A tryptophan on a helix, its broad indole ring set among a mix of charged and greasy neighbours, is the most distinctive residue of this site. The target is a DUF4219 domain-containing protein from the spider Araneus ventricosus, possibly just one domain of it, and the binder is a 126-residue nanobody. Every structure and binding effect described here is a prediction, and nothing has been measured.

Target sequence: MEVNSSIPVLTQNNWNTWKRDMQVLLMHYGCWQFIIKTEPVDPDVGSTYKEKYDFQLRKDRTPTLIYTNISSELKSLISDTTDGAVAWKILKNHFEAMTREHG

Starting nanobody: QVQLVESGGGLVQPGGSLRLSCAASGSTFSDYVMGWYRQAPGKQRELVAHILSSGLAYYADSVKGRFTISRDNAKNTVYLQMNSLKPEDTAVYYCNELDFDPDSPELRIPPEESSWGQGTQVTVSS

In silico complex, binder last:
């Protein structure tokens, strides 16, 4: 699949737009399953080498796609994780705590 | 409620071009991922192209290099420029927002009972 342009990087001001675009990008690469963790953990015994390789490639790509599409200021939030779901949760909690109603 | 009106279809010879338009009325258009879909007689509706709110575009393999999706957020309009048309492109073309569930691993087309417009007929015939 070819990408004609990149999405804007995540900044402090574009979380809602960025998360929607990133979700679609991750779905396109077959990576969104590693954010939601509702898929089988690993390919089972009946899987071919190609299927196991593809699964691992997509699993490794997921955090990379997130990391390379956020601004350098925000990279420190997720620099210690190699798990896409953890990276996503950290960003989501960061931005959605900021949008809480002021009492 | 968002309403979608497709236009620009017609009869064209193989190798010809058409430009489809999809006008949206209602809420903030720029926050949506938009797609063009098509349905040929006797077939299921299929995704042709979609465009992210950022302007990043994706295409079905059958149309890559021939079709271009674009959006004008100021006019709440999505376009599909179709070049080098083939008889296989004959279908009713629809636009809609992409239906996806954040808890689903994959993109899905909107349900058949969703808010589809009437579509615009494209016929490629000599």
């Amino acid at each position: 699949m070819e990408v004609n342009s990149s999405i804007p990087v995540l900044t402090q001001n574009n979380w809602n737009t960025w998360k929607r675009d990133m979700q679609v990008l991750l779905m396109h690469y077959g990576c969104w399953q590693f954010i939601i963790k509702t898929e089988p953990v690993d390919p089972d015994v009946g899987s071919t080498y190609k299927e196991k390789y593809d699964f691992q490639l997509r699993k490794d790509r997921t955090p990379t796609l997130i990391y390379t599409n956020i601004s350098s200021e925000l990279k420190s939030l997720i620099s210690d994780t190699t798990d896409g779901a953890v990276a996503w949760k950290i960003l989501k909690n960061h931005f959605e705590a900021m949008t809480r109603e002021h009492g | 409620q968002v309403q979608l009106v497709e236009s620009g279809g017609g009869l064209v010879q193989p190798g010809g071009s058409l430009r489809l338009s999809c006008a949206a009325s209602g809420s903030t258009f720029s926050d949506y991922v938009m797609g063009w879909y098509r349905q040929a007689p006797g077939k299921q509706r299929e995704l042709v192209a979609h465009i992210l709110s950022s302007g990043l575009a994706y295409y079905a393999d059958s149309v890559k290099g021939r079709f271009t999706i674009s959006r004008d957020n100021a006019k709440n309009t999505v376009y599909l420029q179709m070049n080098s048309l083939k008889p296989e492109d004959t279908a009713v073309y629809y636009c809609n927002e992409l239906d996806f569930d954040p808890d689903s691993p994959e993109l899905r087309i909107p349900p058949e009972e969703s808010s589809w417009g009437q579509g615009t007929q494209v016929t490629v015939s000599s």

Numbering runs sequentially along each chain, without an antibody numbering scheme. In each round a script makes substitutions in the template, the best design so far, and the variant is compared with it. Substituted residues always belong to the binder, and the residues they touch belong to the target.

Round 1 makes L56->Q in CDR2 and E106->I in CDR3. The starting nanobody cannot be placed reliably on the target, so neither old residue has known partners. The variant ranks worse. Its position is just as uncertain, leaving no contacts to explain the drop, and the template stands.

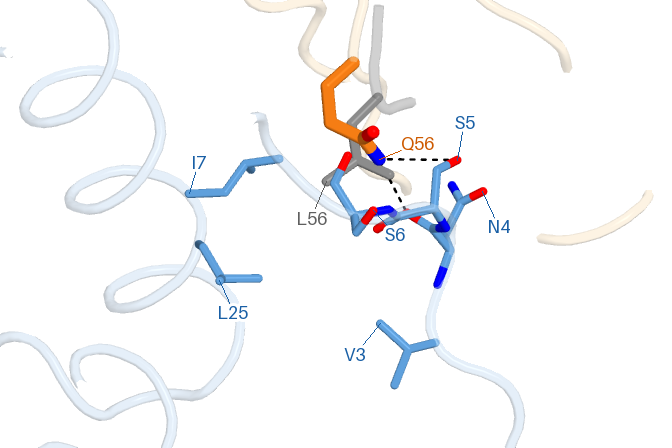
L56->Q is shown near target V3, N4, S5, S6, I7 and L25, with the old side chain gray, the new one orange and target residues blue, as in all close-ups. Dashes in these pictures mark polar contacts in a single prediction; some don't hold up in repeat predictions, and the text doesn't count them.

Round 2 tries L52->K in CDR2 and L107->R in CDR3, again with no contacts assignable to the old residues. Computed binding goes down. Both substitutions trade a greasy side chain for a positive charge, but without a dependable pose the cause stays open. Neither is kept.

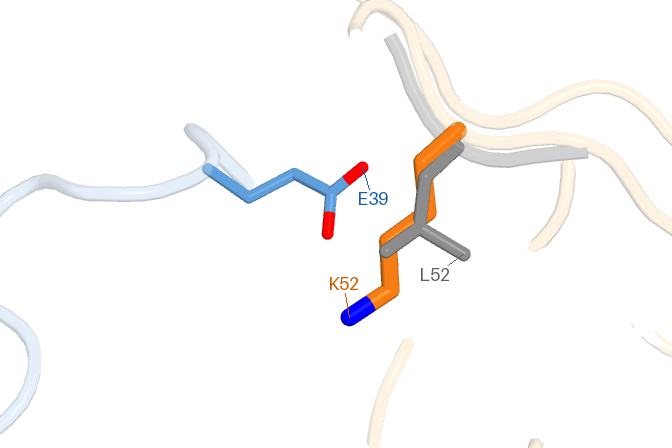
L52->K is shown with target E39, the old binder laid onto the new pose.

Round 3 brings S53->T in CDR2 and S104->R in CDR3, replacing serines whose partners are likewise unknown. Predicted affinity rises sharply, and the variant becomes the template. A credible pose now appears. T53 rests against target D21 and hydrogen-bonds to it, including through the backbone, while R104 makes a backbone hydrogen bond to target W32. Threonine keeps serine's hydroxyl and adds a methyl, which may steady the loop against the aspartate, though the credit belongs to the pair.

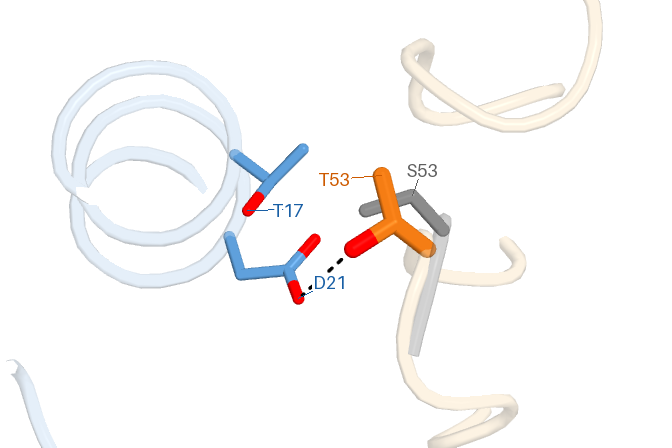
S53->T is shown with target T17 and D21.

Round 4 makes S54->K and E106->S. In CDR2, S54 lies against target I7 and P8 and has a backbone hydrogen bond to D21; in CDR3, E106 only grazes M27. The pair is expected to help, and both are carried forward. K54 leans on P8, and S106 stays peripheral. Elsewhere, binder T53 reaches T17, R104 meets M27, and the backbone bond to target W32 passes from R104 to P102. Binder H50 leaves V24 and P105 leaves I36. Shedding negative charge near an acidic residue such as D21 might contribute, but this reshuffling offers no single explanation.

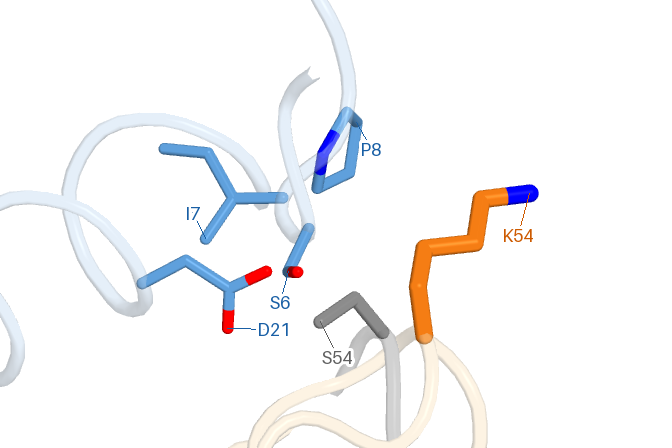
S54->K is shown with target S6, I7, P8 and D21.

Round 5 combines Y32->Q in CDR1 with L52->H. The binder's Y32 lies along target R20 and hydrogen-bonds to it, while L52 sits against D21 and V24. The variant ranks far worse and is dropped. It no longer has a reliable pose. Glutamine lacks a flat ring to lay against arginine, and histidine is a polar neighbour for valine, so either change could be responsible.

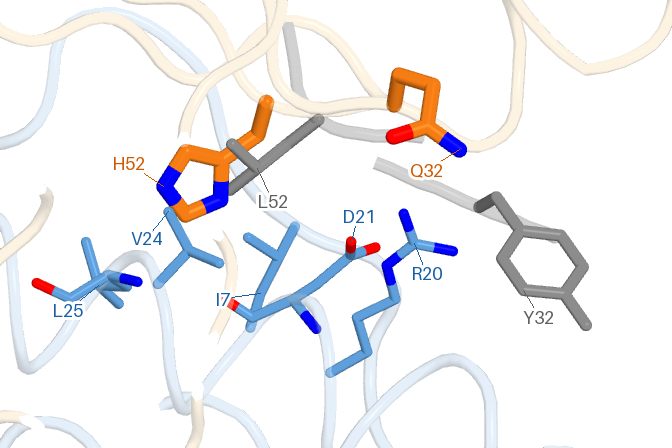
L52->H and Y32->Q are shown with target I7, R20, D21, V24 and L25.

Round 6 repeats Y32->Q, removing the same partner of R20, this time with Y58->K in CDR2, where the tyrosine rests on target H28. Computed binding drops steeply, so the template stays. Again the binder cannot be placed with confidence. The shared Y32->Q is a natural suspect, but lysine also removes a ring beside H28, and neither substitution is tested alone.

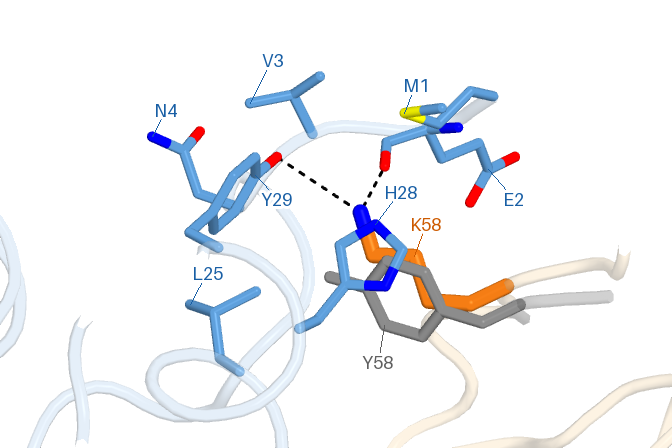
Y58->K is shown with target M1, E2, V3, N4, L25, H28 and Y29.

Round 7 makes L52->F and P102->L. L52 touches target D21 and V24, and P102 in CDR3 supplies the backbone bond to target W32. The variant underperforms badly in silico and is set aside. No trustworthy pose remains. Phenylalanine may be too bulky for the leucine's space, or losing proline may loosen the CDR3 backbone.

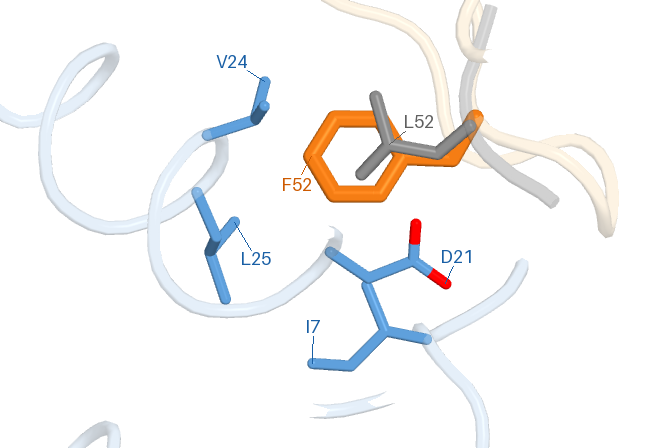
L52->F is shown with target I7, D21, V24 and L25.

Round 8 pairs Y58->F with R104->A. Y58 contacts target H28, and R104 contacts M27. Predicted affinity rises, and this design takes over as the template. F58 nestles against L25 and Y29 as well as H28, and A104 takes over the backbone bond to target W32 from P102. Binder H50 regains V24, while L107 loses it. Without its hydroxyl, the ring probably settles better into this largely hydrophobic patch, and a backbone bond needs no long side chain. The two effects cannot be separated.

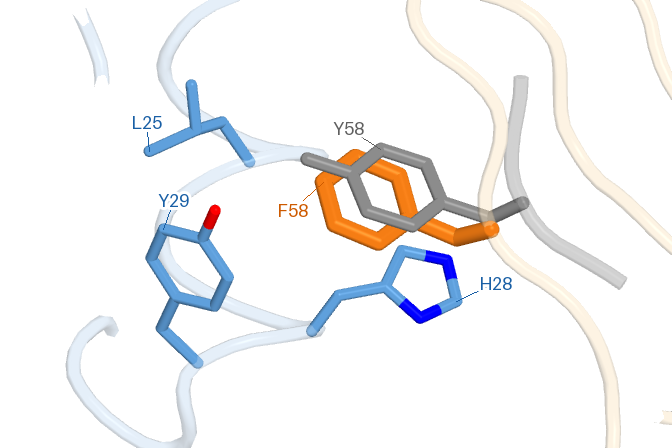
Y58->F is shown with target L25, H28 and Y29.

Round 9 tests F58->T and F100->D. F58 covers target L25, H28 and Y29, while F100 in CDR3 lies among K19, Q23, W32 and W88. The pair is expected to hurt severely and is not kept. The pose becomes uncertain. Two large rings give way to small polar groups, which probably leaves both patches poorly filled, even though aspartate could in principle pair with K19.

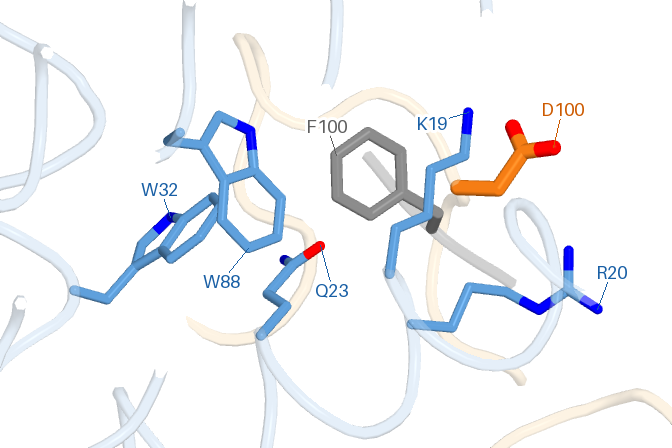
F100->D is shown with target K19, R20, Q23, W32 and W88.

Round 10 makes F100->Y and S106->D, changing the ring beside the target's tryptophans and the serine that brushes M27. The variant ranks about the same, and the template is unchanged. Y100 keeps the phenylalanine's partners and adds a hydrogen bond to W88, while D106 remains marginal. Binder R108 replaces L107 against H28, and binder Y32 loses its hydrogen bond to R20. The pocket seems to accept either ring, with no net gain evident from the hydroxyl.

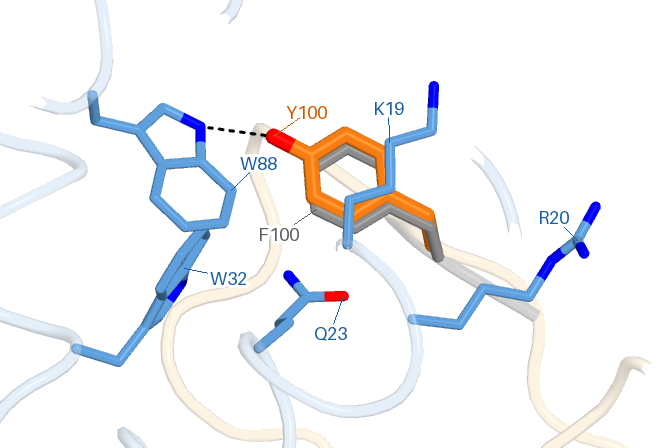
F100->Y is shown with target K19, R20, Q23, W32 and W88.

Round 11 changes two CDR2 leucines, L52->A and L56->F. The first touches target D21 and V24, the second S6. Predicted affinity falls a long way, and the template holds. A52 keeps D21 but no longer reaches V24, whereas F56 spreads over S6, I7 and D21, and binder F58 picks up V24. The binder also loses Y32's bond to R20, V33's contact with D21 and K54's with I7. A gap at 52 or crowding at 56 may be displacing the neighbours.

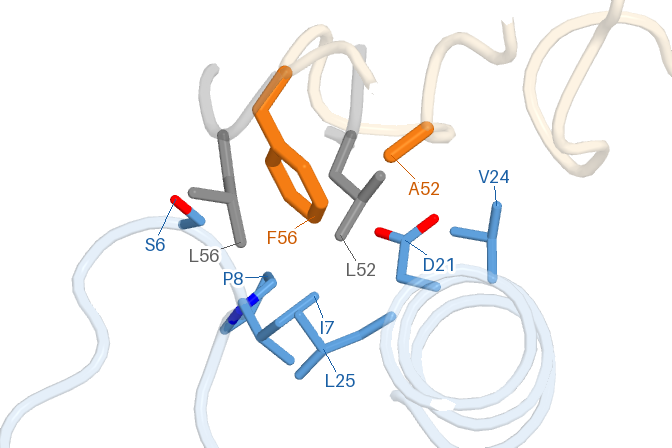
L56->F and L52->A are shown with target S6, I7, P8, D21, V24 and L25.

Round 12 makes Y32->W and F100->V, altering the binder's ring on target R20 and its ring among K19, Q23, W32 and W88. Computed binding goes down heavily, and neither is retained. The new tryptophan lies on R20 without a hydrogen bond, and V100 reaches only Q23. Binder D99 loses its salt bridge to R20, H50 leaves V24, and F58 leaves Y29. Valine looks too short for its pocket, and the larger ring at 32 may disturb the groups around the arginine.

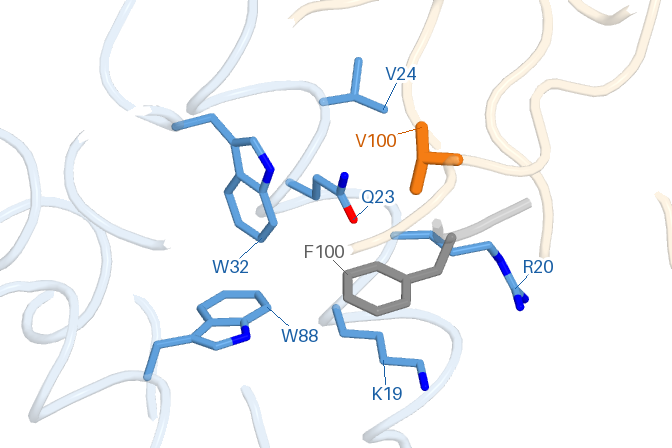
F100->V is shown with target K19, R20, Q23, V24, W32 and W88.

Round 13 tries L52->N and T53->V. Both old residues touch target D21, with L52 also meeting V24 and T53 providing hydrogen bonds. The variant ranks far below the template and is discarded. Its placement is unreliable. Valine has threonine's shape without the hydroxyl, and asparagine puts an amide beside V24, so the sizes are similar but the polarity is plausibly mismatched at both positions.

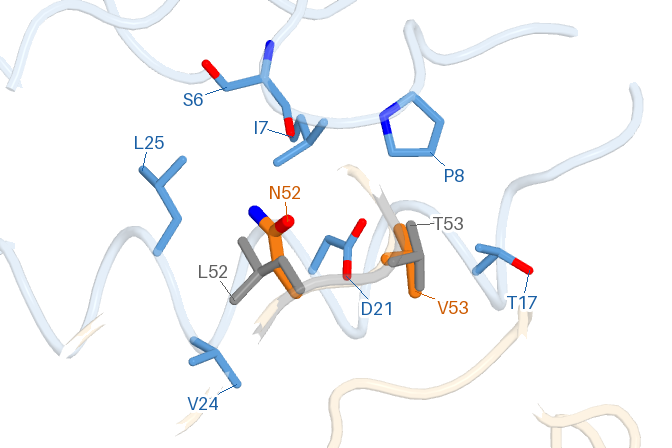
L52->N and T53->V are shown with target S6, I7, P8, T17, D21, V24 and L25, the variant laid onto the earlier design's pose.

Round 14 makes L56->I and S106->A, where L56 touches target S6 and S106 skims M27. The variant underperforms in silico by a wide margin, leaving the template in place. I56 contacts S6 and I7, and A106 stays at the fringe. As in round 11, binder Y32 loses its bond to R20, V33 leaves D21, and K54 leaves I7. A new residue at 56 may be competing with K54 for I7, but the contacts hardly explain so large a drop.

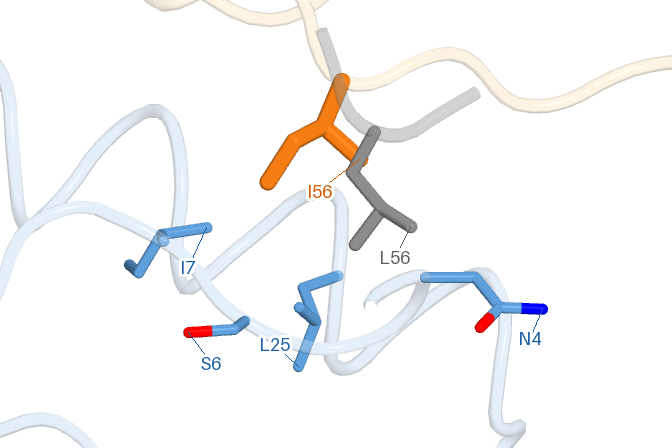
L56->I is shown with target N4, S6, I7 and L25.

Round 15 combines F58->L and F100->M, replacing the ring on target L25, H28 and Y29 and the ring among K19, Q23, W32 and W88. This is expected to hurt greatly, and the template keeps both phenylalanines. L58 holds L25 and H28 but misses Y29, and M100 touches only Q23 and M27. Binder Y32's bond to R20 goes, as do V33's contact with R20 and K54's with I7. Hydrophobicity alone seems insufficient, since neither replacement spans its patch as a ring does.

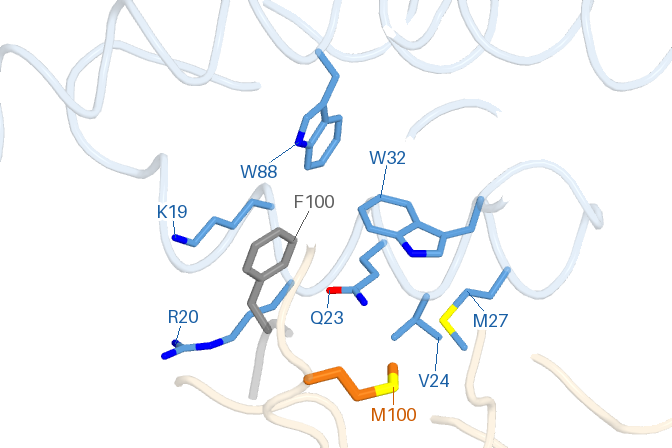
F100->M is shown with target K19, R20, Q23, V24, M27, W32 and W88.

Round 16 makes D31->T in CDR1 and F58->G. D31 has a backbone hydrogen bond to target R20, and F58 covers L25, H28 and Y29. Predicted affinity falls steeply, so both are dropped. The model cannot settle on a pose. Glycine presumably leaves the hydrophobic patch bare, and removing a negative charge near R20 may add to the cost.

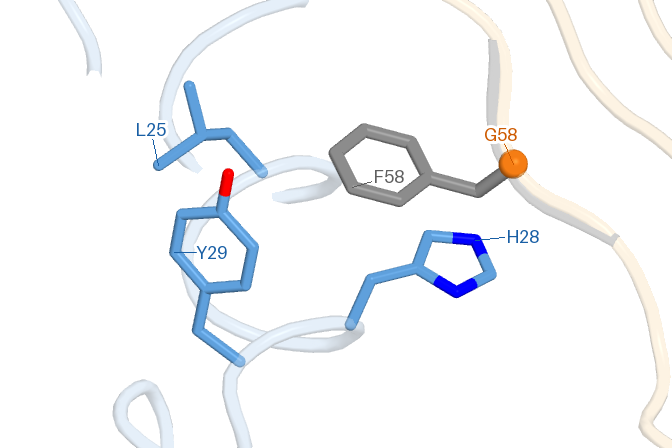
F58->G is shown with target L25, H28 and Y29, the variant laid onto the earlier design's pose.

Round 17 changes CDR3 with P105->K and L107->F. P105 makes glancing contact with target W32 and I36, while L107 lies on M27 and H28. Computed binding is essentially level, and the template stays. K105 just brushes I36, and F107 keeps the leucine's partners. This edge of the interface probably has room for different side chains.

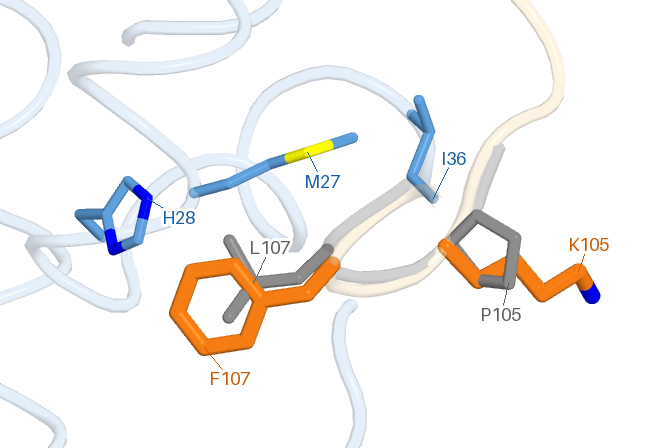
L107->F and P105->K are shown with target M27, H28 and I36.

Round 18 makes K54->L and F100->L. In the current template, K54 runs along target S6, I7 and P8 and hydrogen-bonds to the backbone of S5; F100 sits among K19, Q23, W32 and W88. The variant ranks worse and is not adopted. L54 keeps only I7 and P8, and L100 touches only M27. Binder Y32 loses its bond to R20, and V33 loses its contact there. The likely costs are the missing lysine amine and another non-aromatic side chain that misses the tryptophans.

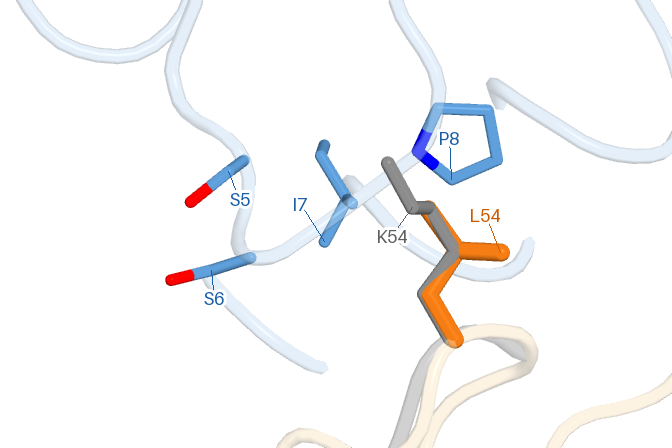
K54->L is shown with target S5, S6, I7 and P8.

The best design overall is the round 8 template, which ranks far better than the start and has a confidently predicted interface. Its net substitutions are S53->T, S54->K, Y58->F, S104->A (by way of arginine) and E106->S.

Final nanobody: QVQLVESGGGLVQPGGSLRLSCAASGSTFSDYVMGWYRQAPGKQRELVAHILTKGLAFYADSVKGRFTISRDNAKNTVYLQMNSLKPEDTAVYYCNELDFDPDAPSLRIPPEESSWGQGTQVTVSS

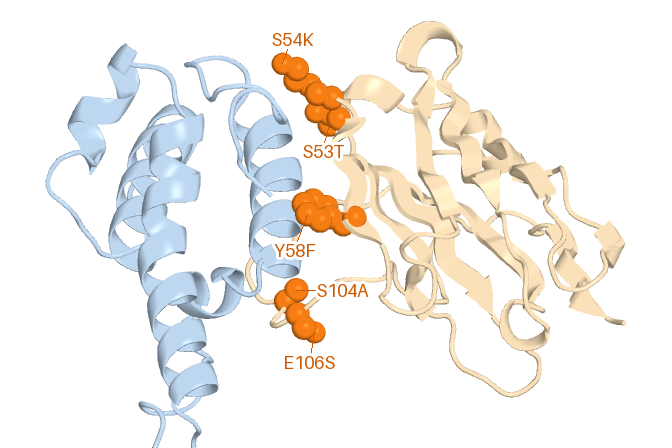
The whole final complex is shown with the target pale blue, the binder pale orange and the side chains that differ from the start as orange spheres.

The predictions favor a binder that covers the target's helical face from K19 to W32 with well-fitted aromatic rings, although paired substitutions make each single-position preference an inference. Binder position 100 wants phenylalanine or tyrosine among target K19, Q23, W32 and W88, and position 58 wants phenylalanine across L25, H28 and Y29. Target R20 is best met by binder Y32, supported by V33, the D99 salt bridge and a backbone bond from D31.

In CDR2, the models favor leucine at 52 against target V24, threonine at 53 to hydrogen-bond with D21, and lysine at 54 with leucine at 56 along the loop from S5 to P8. Binder H50 touches V24 and hydrogen-bonds to H28. In CDR3, D101 and A104 make backbone bonds to target Q23 and W32, and either leucine or phenylalanine serves at 107 against M27 and H28. Binder positions 105 and 106 contribute little contact and appear more tolerant.

The changes to avoid, by these predictions, are non-aromatic residues at binder positions 58 and 100, replacements for Y32, a smaller, larger or more polar residue at 52, and loss of the hydroxyl at 53. Even modest reshaping at 56 deserves caution, because the new contacts seen there come with losses among the neighbours.